The target is the ATP synthase epsilon chain from Acidithiobacillus ferridurans.

Target sequence: MAMTIDVRVVSAEGSIYAGVADMVVAPGEMGELGILPRHAPLLTGLRPGELRIIHGAETEYLFVNGGILEIQPDMVTVLADSAERATDIDEAKALAAKQAAEARMAGHTDQMEYAAAQAELLEQIARLKTVQRLREQGFVR

Starting minibinder sequence: SYSEEEKNAFVEKLNKLVDEAIEEGLTAQEILQKLYDELWKITQSFREAIFLKIKIIRKRIKALQ

A model of the two together, with the target as the first chain:
Amino acid sequence: MAMTIDVRVVSAEGSIYAGVADMVVAPGEMGELGILPRHAPLLTGLRPGELRIIHGAETEYLFVNGGILEIQPDMVTVLADSAERATDIDEAKALAAKQAAEARMAGHTDQMEYAAAQAELLEQIARLKTVQRLREQGFVR
Amino acid sequence: SYSEEEKNAFVEKLNKLVDEAIEEGLTAQEILQKLYDELWKITQSFREAIFLKIKIIRKRIKALQ
Repeated sequence: MAMTIDVRVVSAEGSIYAGVADMVVAPGEMGELGILPRHAPLLTGLRPGELRIIHGAETEYLFVNGGILEIQPDMVTVLADSAERATDIDEAKALAAKQAAEARMAGHTDQMEYAAAQAELLEQIARLKTVQRLREQGFVR
Repeated sequence: SYSEEEKNAFVEKLNKLVDEAIEEGLTAQEILQKLYDELWKITQSFREAIFLKIKIIRKRIKALQ
């Protein structure tokens, strides 16, 4: 049996994921991180993006909307600002939110309102990419 | 499990660390690294207990970028 790492994804609302992995790919603020068993301890920030939890032939995709990544040699903990499993993402809702943010950016001159709409836009783009990755897994194997 | 006094005292320490780092002219990334270094000094359960307050501090630092 190859070594594995335990993975927990939690938010203020509770546990989103718990399981085991051969590898975790995380959207670190300083770049994408590939985490294998016995990775050196690290605590760093996450940007909005996809989290991949890989075990054997299976990959679980989650969208994380920022947070803190804690790496230990046998455990990875994600303290997410918010998170969703890719299978739980409402794609139609995410697309509508993206389009609404685009409209807000086009109609506003207030820098703060524009920045808020831009942040929403980037969040929804990342959410939609996470759904696309799930679909690609199903087509590619 | 954790008292409000314990949580507030540590959060105050973190905010003071950020204030001092800003006055020293450190970049947002340098300040975030100092924050993460301090977070390593407490338990994972305590980090979870104050996570929302840490989120506010991280947003404050990122606004400097």

All structures and effects described here are computed predictions, and none has been checked by experiment.

The first variant, Y36F/E48V/R58K, has lower predicted affinity than the starting design. In the starting complex, binder Y36 lies against target L43, T44 and G45 and hydrogen bonds to the G45 backbone. Binder E48 and R58 form salt bridges with target R8 and D81, respectively. The mutations remove a hydroxyl, delete a negative charge and shorten a positive side chain. The variant cannot be placed reliably on the target, and the loss cannot be assigned to any one change.

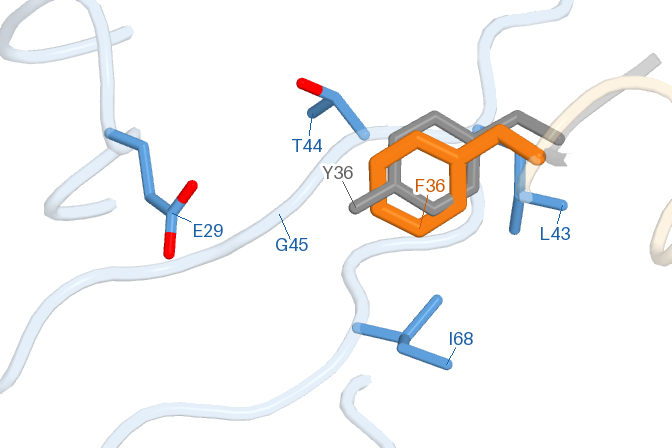
Y36F is shown near target E29, L43, T44, G45 and I68, with the old side chain in gray, the new one in orange and target residues in blue. Dashes in these pictures mark polar contacts in a single prediction; the text follows the consensus of the predictions, so the two can differ.

T27S leaves predicted affinity essentially unchanged. Binder position 27 lies in a loop, where neither threonine nor serine makes a lasting contact with the target. Binder R47 adds some packing against target E70, to no evident benefit, and the starting design is kept.

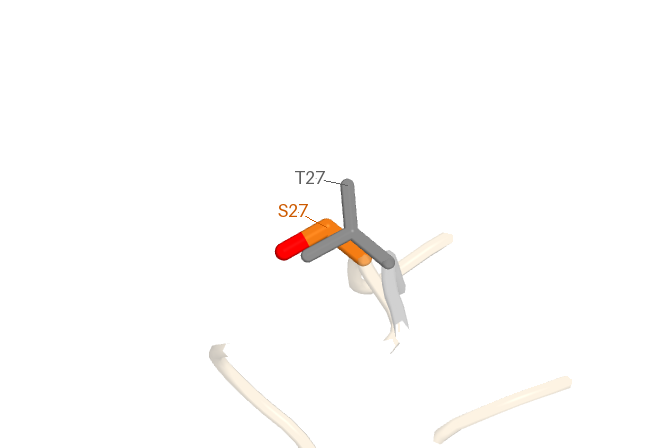
T27S is shown with no target residue close enough to draw.

Y36T is predicted to impair binding. Threonine retains a hydroxyl, but its short, branched side chain probably cannot cover target L43, T44 and G45 as the tyrosine ring in the binder's second helix does. This remains an inference because the variant's binding mode is uncertain. The mutation is dropped.

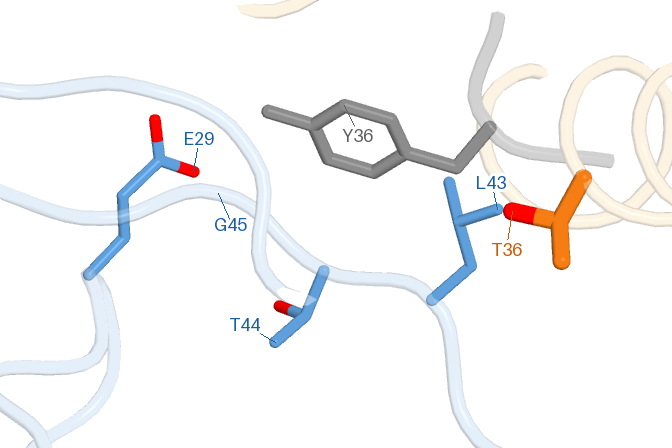
Y36T is shown beside target E29, L43, T44 and G45.

With K55R, the modelled interface is about as good as before. Lysine and arginine at this position in the binder's third helix both rest against target D81, and both offer a long, positive side chain to that acidic residue. Binder Q44 gains a contact with target T77, but the variant brings no overall advantage and is set aside.

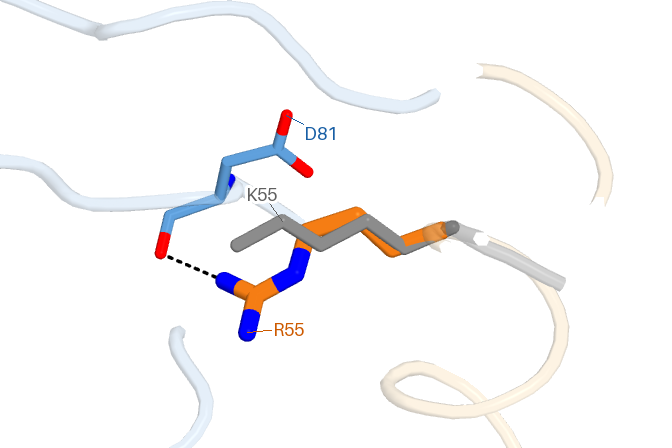
K55R is shown beside target D81.

L39Y/F51L/L52F gives a predicted loss. In the starting design, binder L39 contacts target L43, binder F51 spreads across target I68, L79, A80 and D81, and binder L52 meets target A12. Enlarging two side chains while shrinking the third may spoil the fit of this largely nonpolar surface, although no dependable model of the complex emerges to confirm it. The starting design remains the best so far.

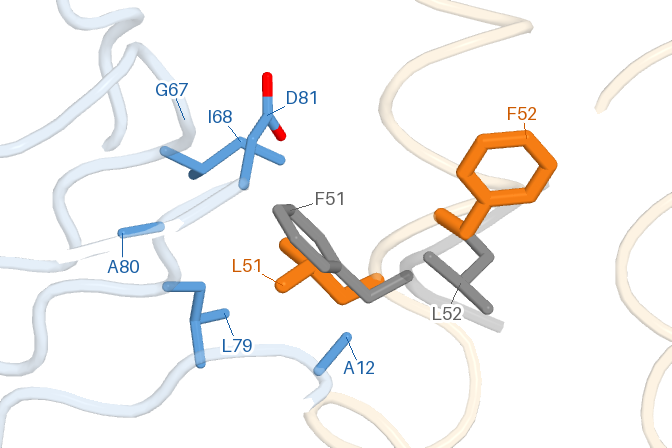
F51L and L52F are shown among target A12, G67, I68, L79, A80 and D81.

R47N is expected to reduce affinity. The arginine, in the binder's third helix, both lies against target L43 and forms a salt bridge with target E70. Asparagine is neutral and much shorter, so it is unlikely to do either job, though its actual placement is uncertain. R47 is retained.

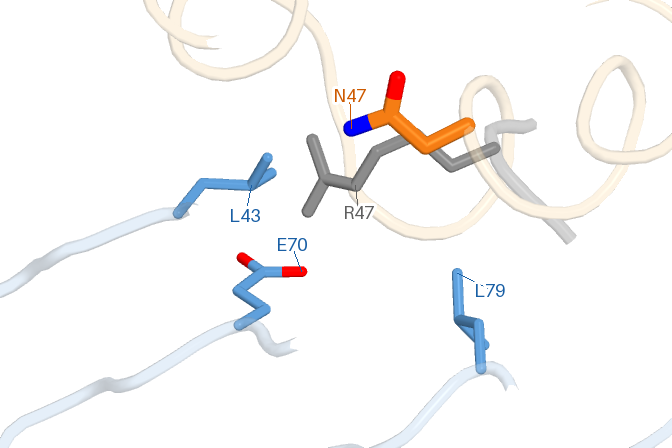
R47N is shown near target L43, E70 and L79.

Predicted affinity is higher with I54V. Isoleucine and valine at this position in the binder's third helix both only graze target I68, so the contacts do not explain the gain. Removing one carbon might let the helix settle more comfortably. This variant becomes the best design so far.

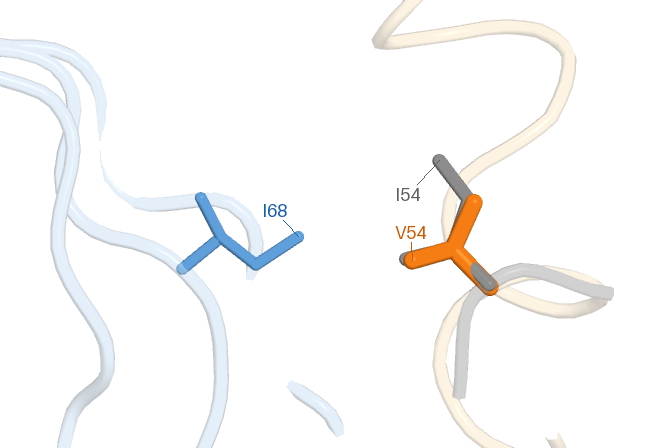
I54V is shown beside target I68.

When F10Y is added to that design, the modelled interface deteriorates. Position 10 is in the binder's first helix and has no persistent target contact with either ring. The cause may lie within the binder, where an extra hydroxyl could be hard to accommodate. The mutation is discarded.

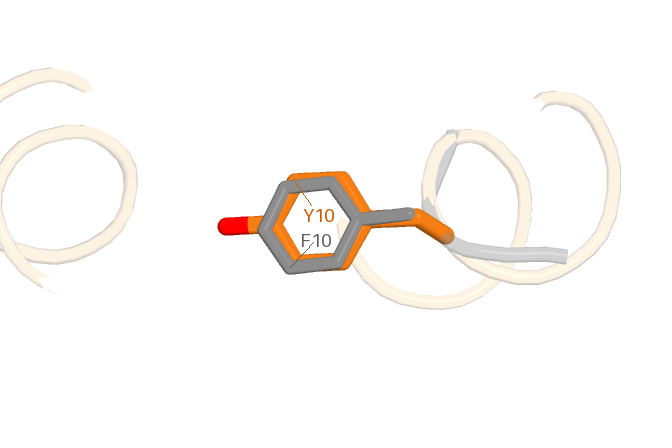
F10Y is shown with no target residue within drawing range.

Y36F, now made alone on the I54V design, is predicted to improve binding. In that design, the tyrosine hydrogen bonds to target E29 and to the backbone of target G45. Phenylalanine gives up both bonds but keeps the contacts with target L43, T44 and G45 and adds target I68, while binder F51 gains target V10. The ring therefore seems to matter more than the hydroxyl, and the first variant's loss more likely involves its other mutations. I54V/Y36F is the best design so far.

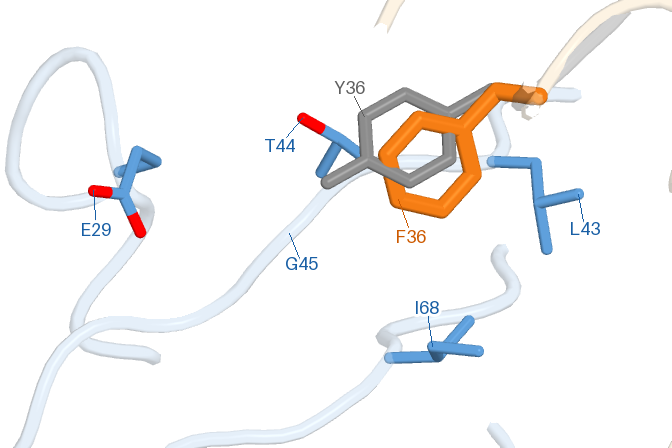
Y36F is shown among target E29, L43, T44, G45 and I68.

Q44L/F51Y/L52F causes a large predicted loss. Before the change, binder Q44 contacts target E70 and hydrogen bonds to target T77, binder F51 lies over target V10, S11 and L79, and binder L52 meets target A12. Leucine cannot form that hydrogen bond, and the other two mutations add bulk at neighboring positions. With no trustworthy pose for the variant, these effects cannot be separated. None of the three is kept.

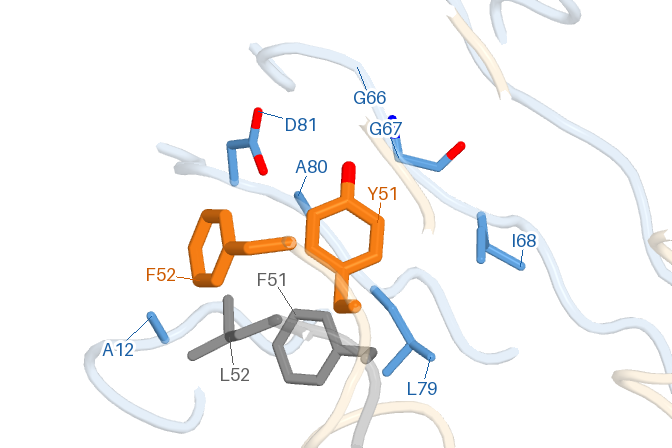
F51Y and L52F are shown near target A12, G66, G67, I68, L79, A80 and D81.

F36Y/I42T/T43P is expected to enhance affinity. The restored tyrosine hydrogen bonds to target E29 again and stays against target T44 and G45, but loses target L43 and I68. Binder E48 also leaves target L79. Binder positions 42 and 43, in the loop between the second and third helices, make no sustained target contact before or after.

Since tyrosine at 36 was earlier less favorable than phenylalanine, the two loop mutations are the likelier source of the gain, perhaps because proline restricts the backbone and helps position the helices. Neither is tested alone. All three mutations are carried forward, together with I54V, in the best design so far.

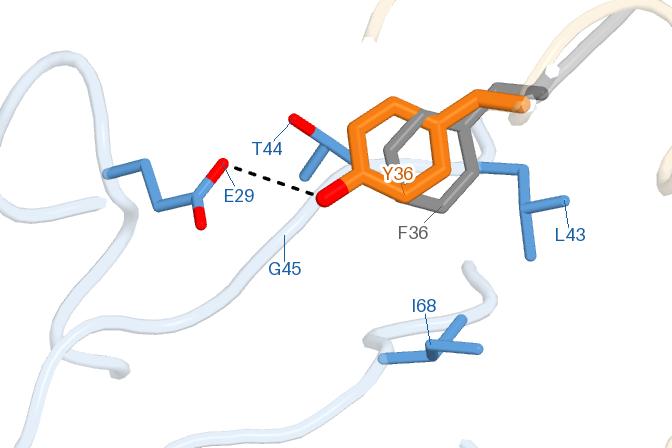
F36Y is shown among target E29, L43, T44, G45 and I68.

Predicted affinity is much lower with L52F alone. The binder's leucine meets target A12, whereas phenylalanine finds no stable partner. Neighboring binder F51 shifts from target V10 and S11 toward I68, and new contacts from binder W40 to target Q72 and binder E48 to target L79 do not compensate. The ring appears to fit poorly beside the target loop, which may also have contributed to both earlier losses involving L52F. Leucine stays.

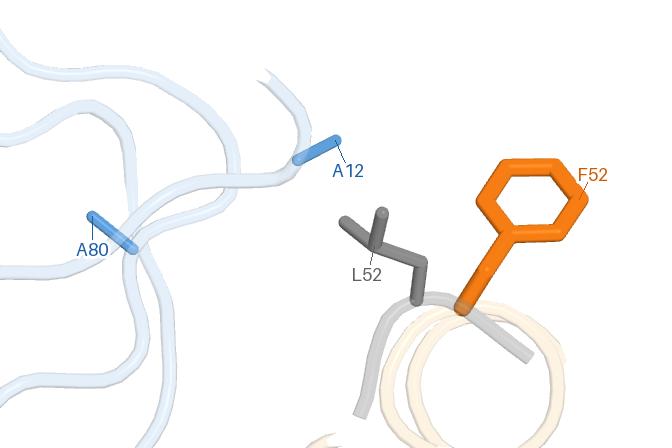
L52F is shown near target A12 and A80.

The modelled interface deteriorates sharply with L32H/F51S/K55H. Binder position 32 only brushes target E29 with either side chain. Serine at binder position 51 keeps target L79 but loses V10 and S11. Histidine at binder position 55 hydrogen bonds to target D81, although it is mostly uncharged at neutral pH, and binder K62 loses its salt bridge with target E29. A few contacts form elsewhere, but the missing ring and weaker charge pairing plausibly outweigh them. The individual contributions are unresolved, and the variant is dropped.

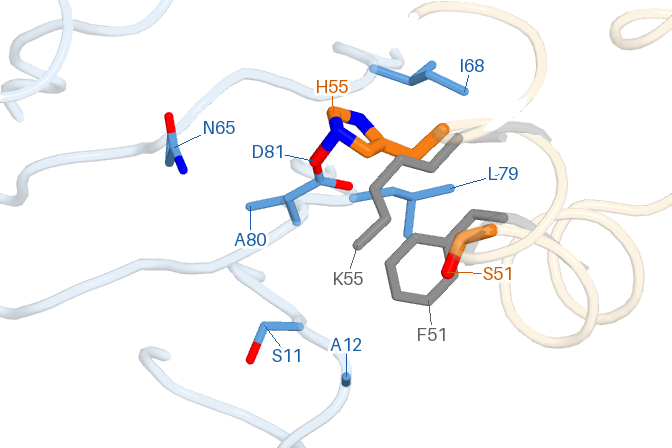
F51S and K55H are shown near target S11, A12, N65, I68, L79, A80 and D81.

N15Q makes no appreciable difference to predicted binding. The mutation lengthens a polar side chain in the binder's first helix, and neither amide engages the target consistently. The best design so far keeps N15.

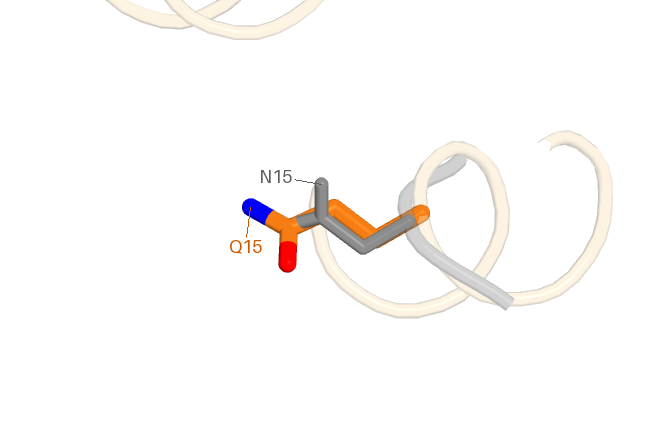
N15Q is shown with no target residue near enough to include.

Y36W/R47Q/K55L is predicted to impair binding severely. It puts a larger ring where binder Y36 meets target E29, T44 and G45, and removes the positive charges that binder R47 and K55 present to target E70 and D81. The variant's position on the target is unreliable. The earlier R47N result makes the lost salt bridge a suspect, but tryptophan cannot be judged separately. The variant is not adopted.

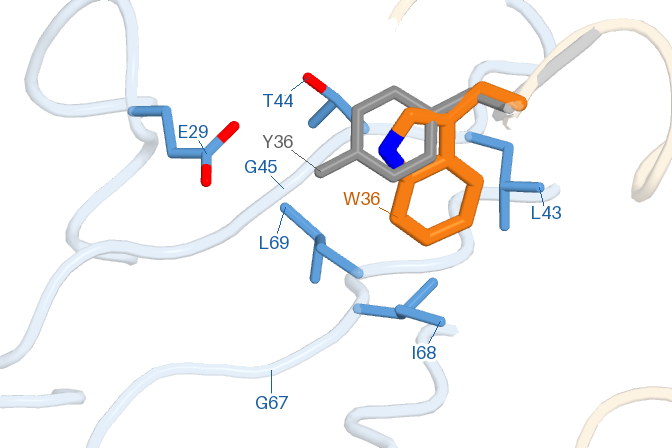
Y36W, with the variant laid onto the earlier design's pose, is shown near target E29, L43, T44, G45, G67, I68 and L69.

E48F is expected to reduce affinity greatly. The glutamate in the binder's third helix forms a salt bridge with target R8, which phenylalanine trades for contacts with target S11 and L79. Binder F51 moves from target V10 and S11 to I68 and A80, and binder Q44 gains a hydrogen bond to target E70. The new ring seems both to sacrifice a useful charge pair and to displace its neighbor, so E48 is kept.

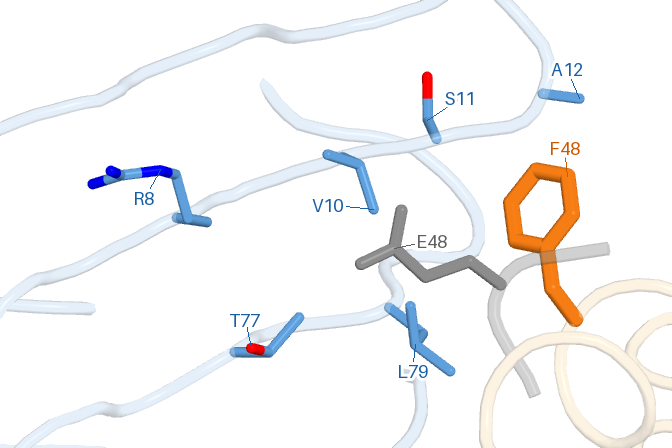
E48F is shown among target R8, V10, S11, A12, T77 and L79.

Y36V brings a large predicted loss. Valine reaches only target L43, giving up the tyrosine's contacts with target T44 and G45 and its hydrogen bond to target E29. Binder F51 also loses target V10, while binder E48 regains target L79. Together with Y36T, this suggests that a small, branched side chain cannot replace a flat ring here, whether it is polar or nonpolar. Tyrosine remains.

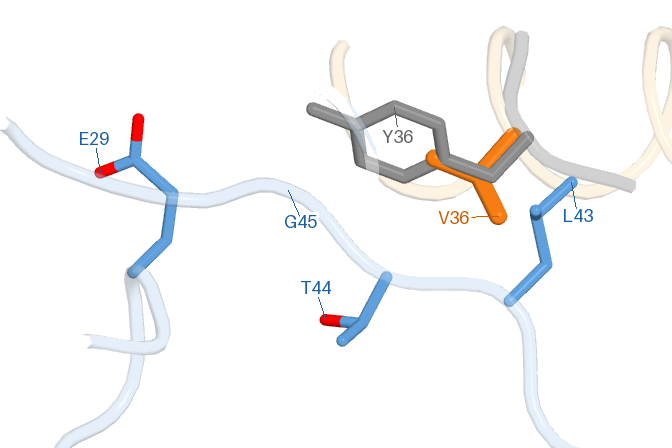
Y36V is shown beside target E29, L43, T44 and G45.

With K55I, predicted affinity is far lower. Isoleucine touches target G67 and A80 as well as D81, but it places a nonpolar group beside the aspartate, and binder R58 loses contact with target I68. Because arginine is tolerated at position 55, positive charge and reach probably matter more than the extra packing. The mutation is not kept.

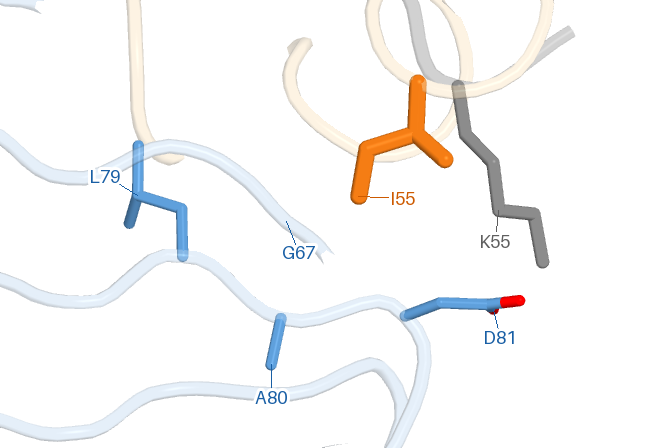
K55I is shown near target G67, L79, A80 and D81.

The best design overall carries I42T/T43P/I54V, with position 36 back at its original tyrosine. Its predicted affinity is much higher than that of the starting design, and its interface is modelled with confidence.

Final minibinder sequence: SYSEEEKNAFVEKLNKLVDEAIEEGLTAQEILQKLYDELWKTPQSFREAIFLKVKIIRKRIKALQ

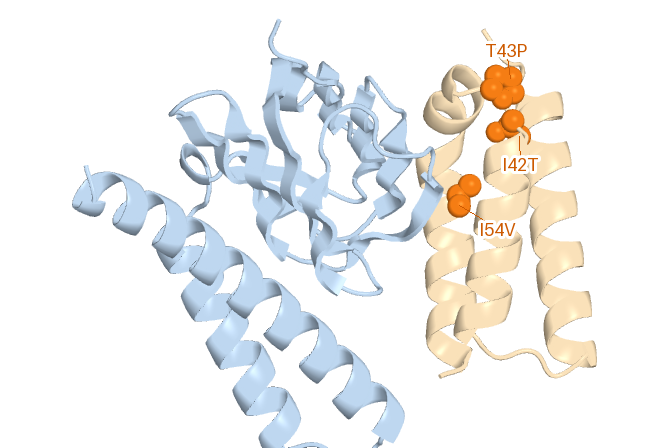
The whole final complex is shown with the target in pale blue, the binder in pale orange and the side chains that differ from the start as orange spheres.

For this target, the predictions favor a binder whose second and third helices lay aromatic and aliphatic side chains over the target's strands and adjoining loops. Binder position 36 calls for tyrosine or phenylalanine against target T44 and G45. Binder position 52 suits leucine beside target A12. Binder F51 covers target V10, S11 and L79, and every replacement accompanies a predicted loss, though always alongside other mutations. Binder W40 spans target P41, L42, L43 and E70, and binder Q29 meets target M30, but neither is varied.

Around this surface, the predictions favor complementary charges: binder R47 facing target E70, binder E48 facing target R8, and lysine or arginine at binder position 55 facing target D81. The salt bridges from binder R58 to target D81 and binder K62 to target E29, and the hydrogen bond from binder Q44 to target T77, complete the interface, although no single mutation tests them. With little or no target contact, valine at binder position 54 and the binder loop pair T42 and P43 are also favored.

The changes to avoid in the binder, according to the models, are small branched residues at 36, phenylalanine at 48 or 52, a hydroxyl on F10, and neutral replacements for the charged side chains at 47, 48 and 55, even when those replacements touch more of the target.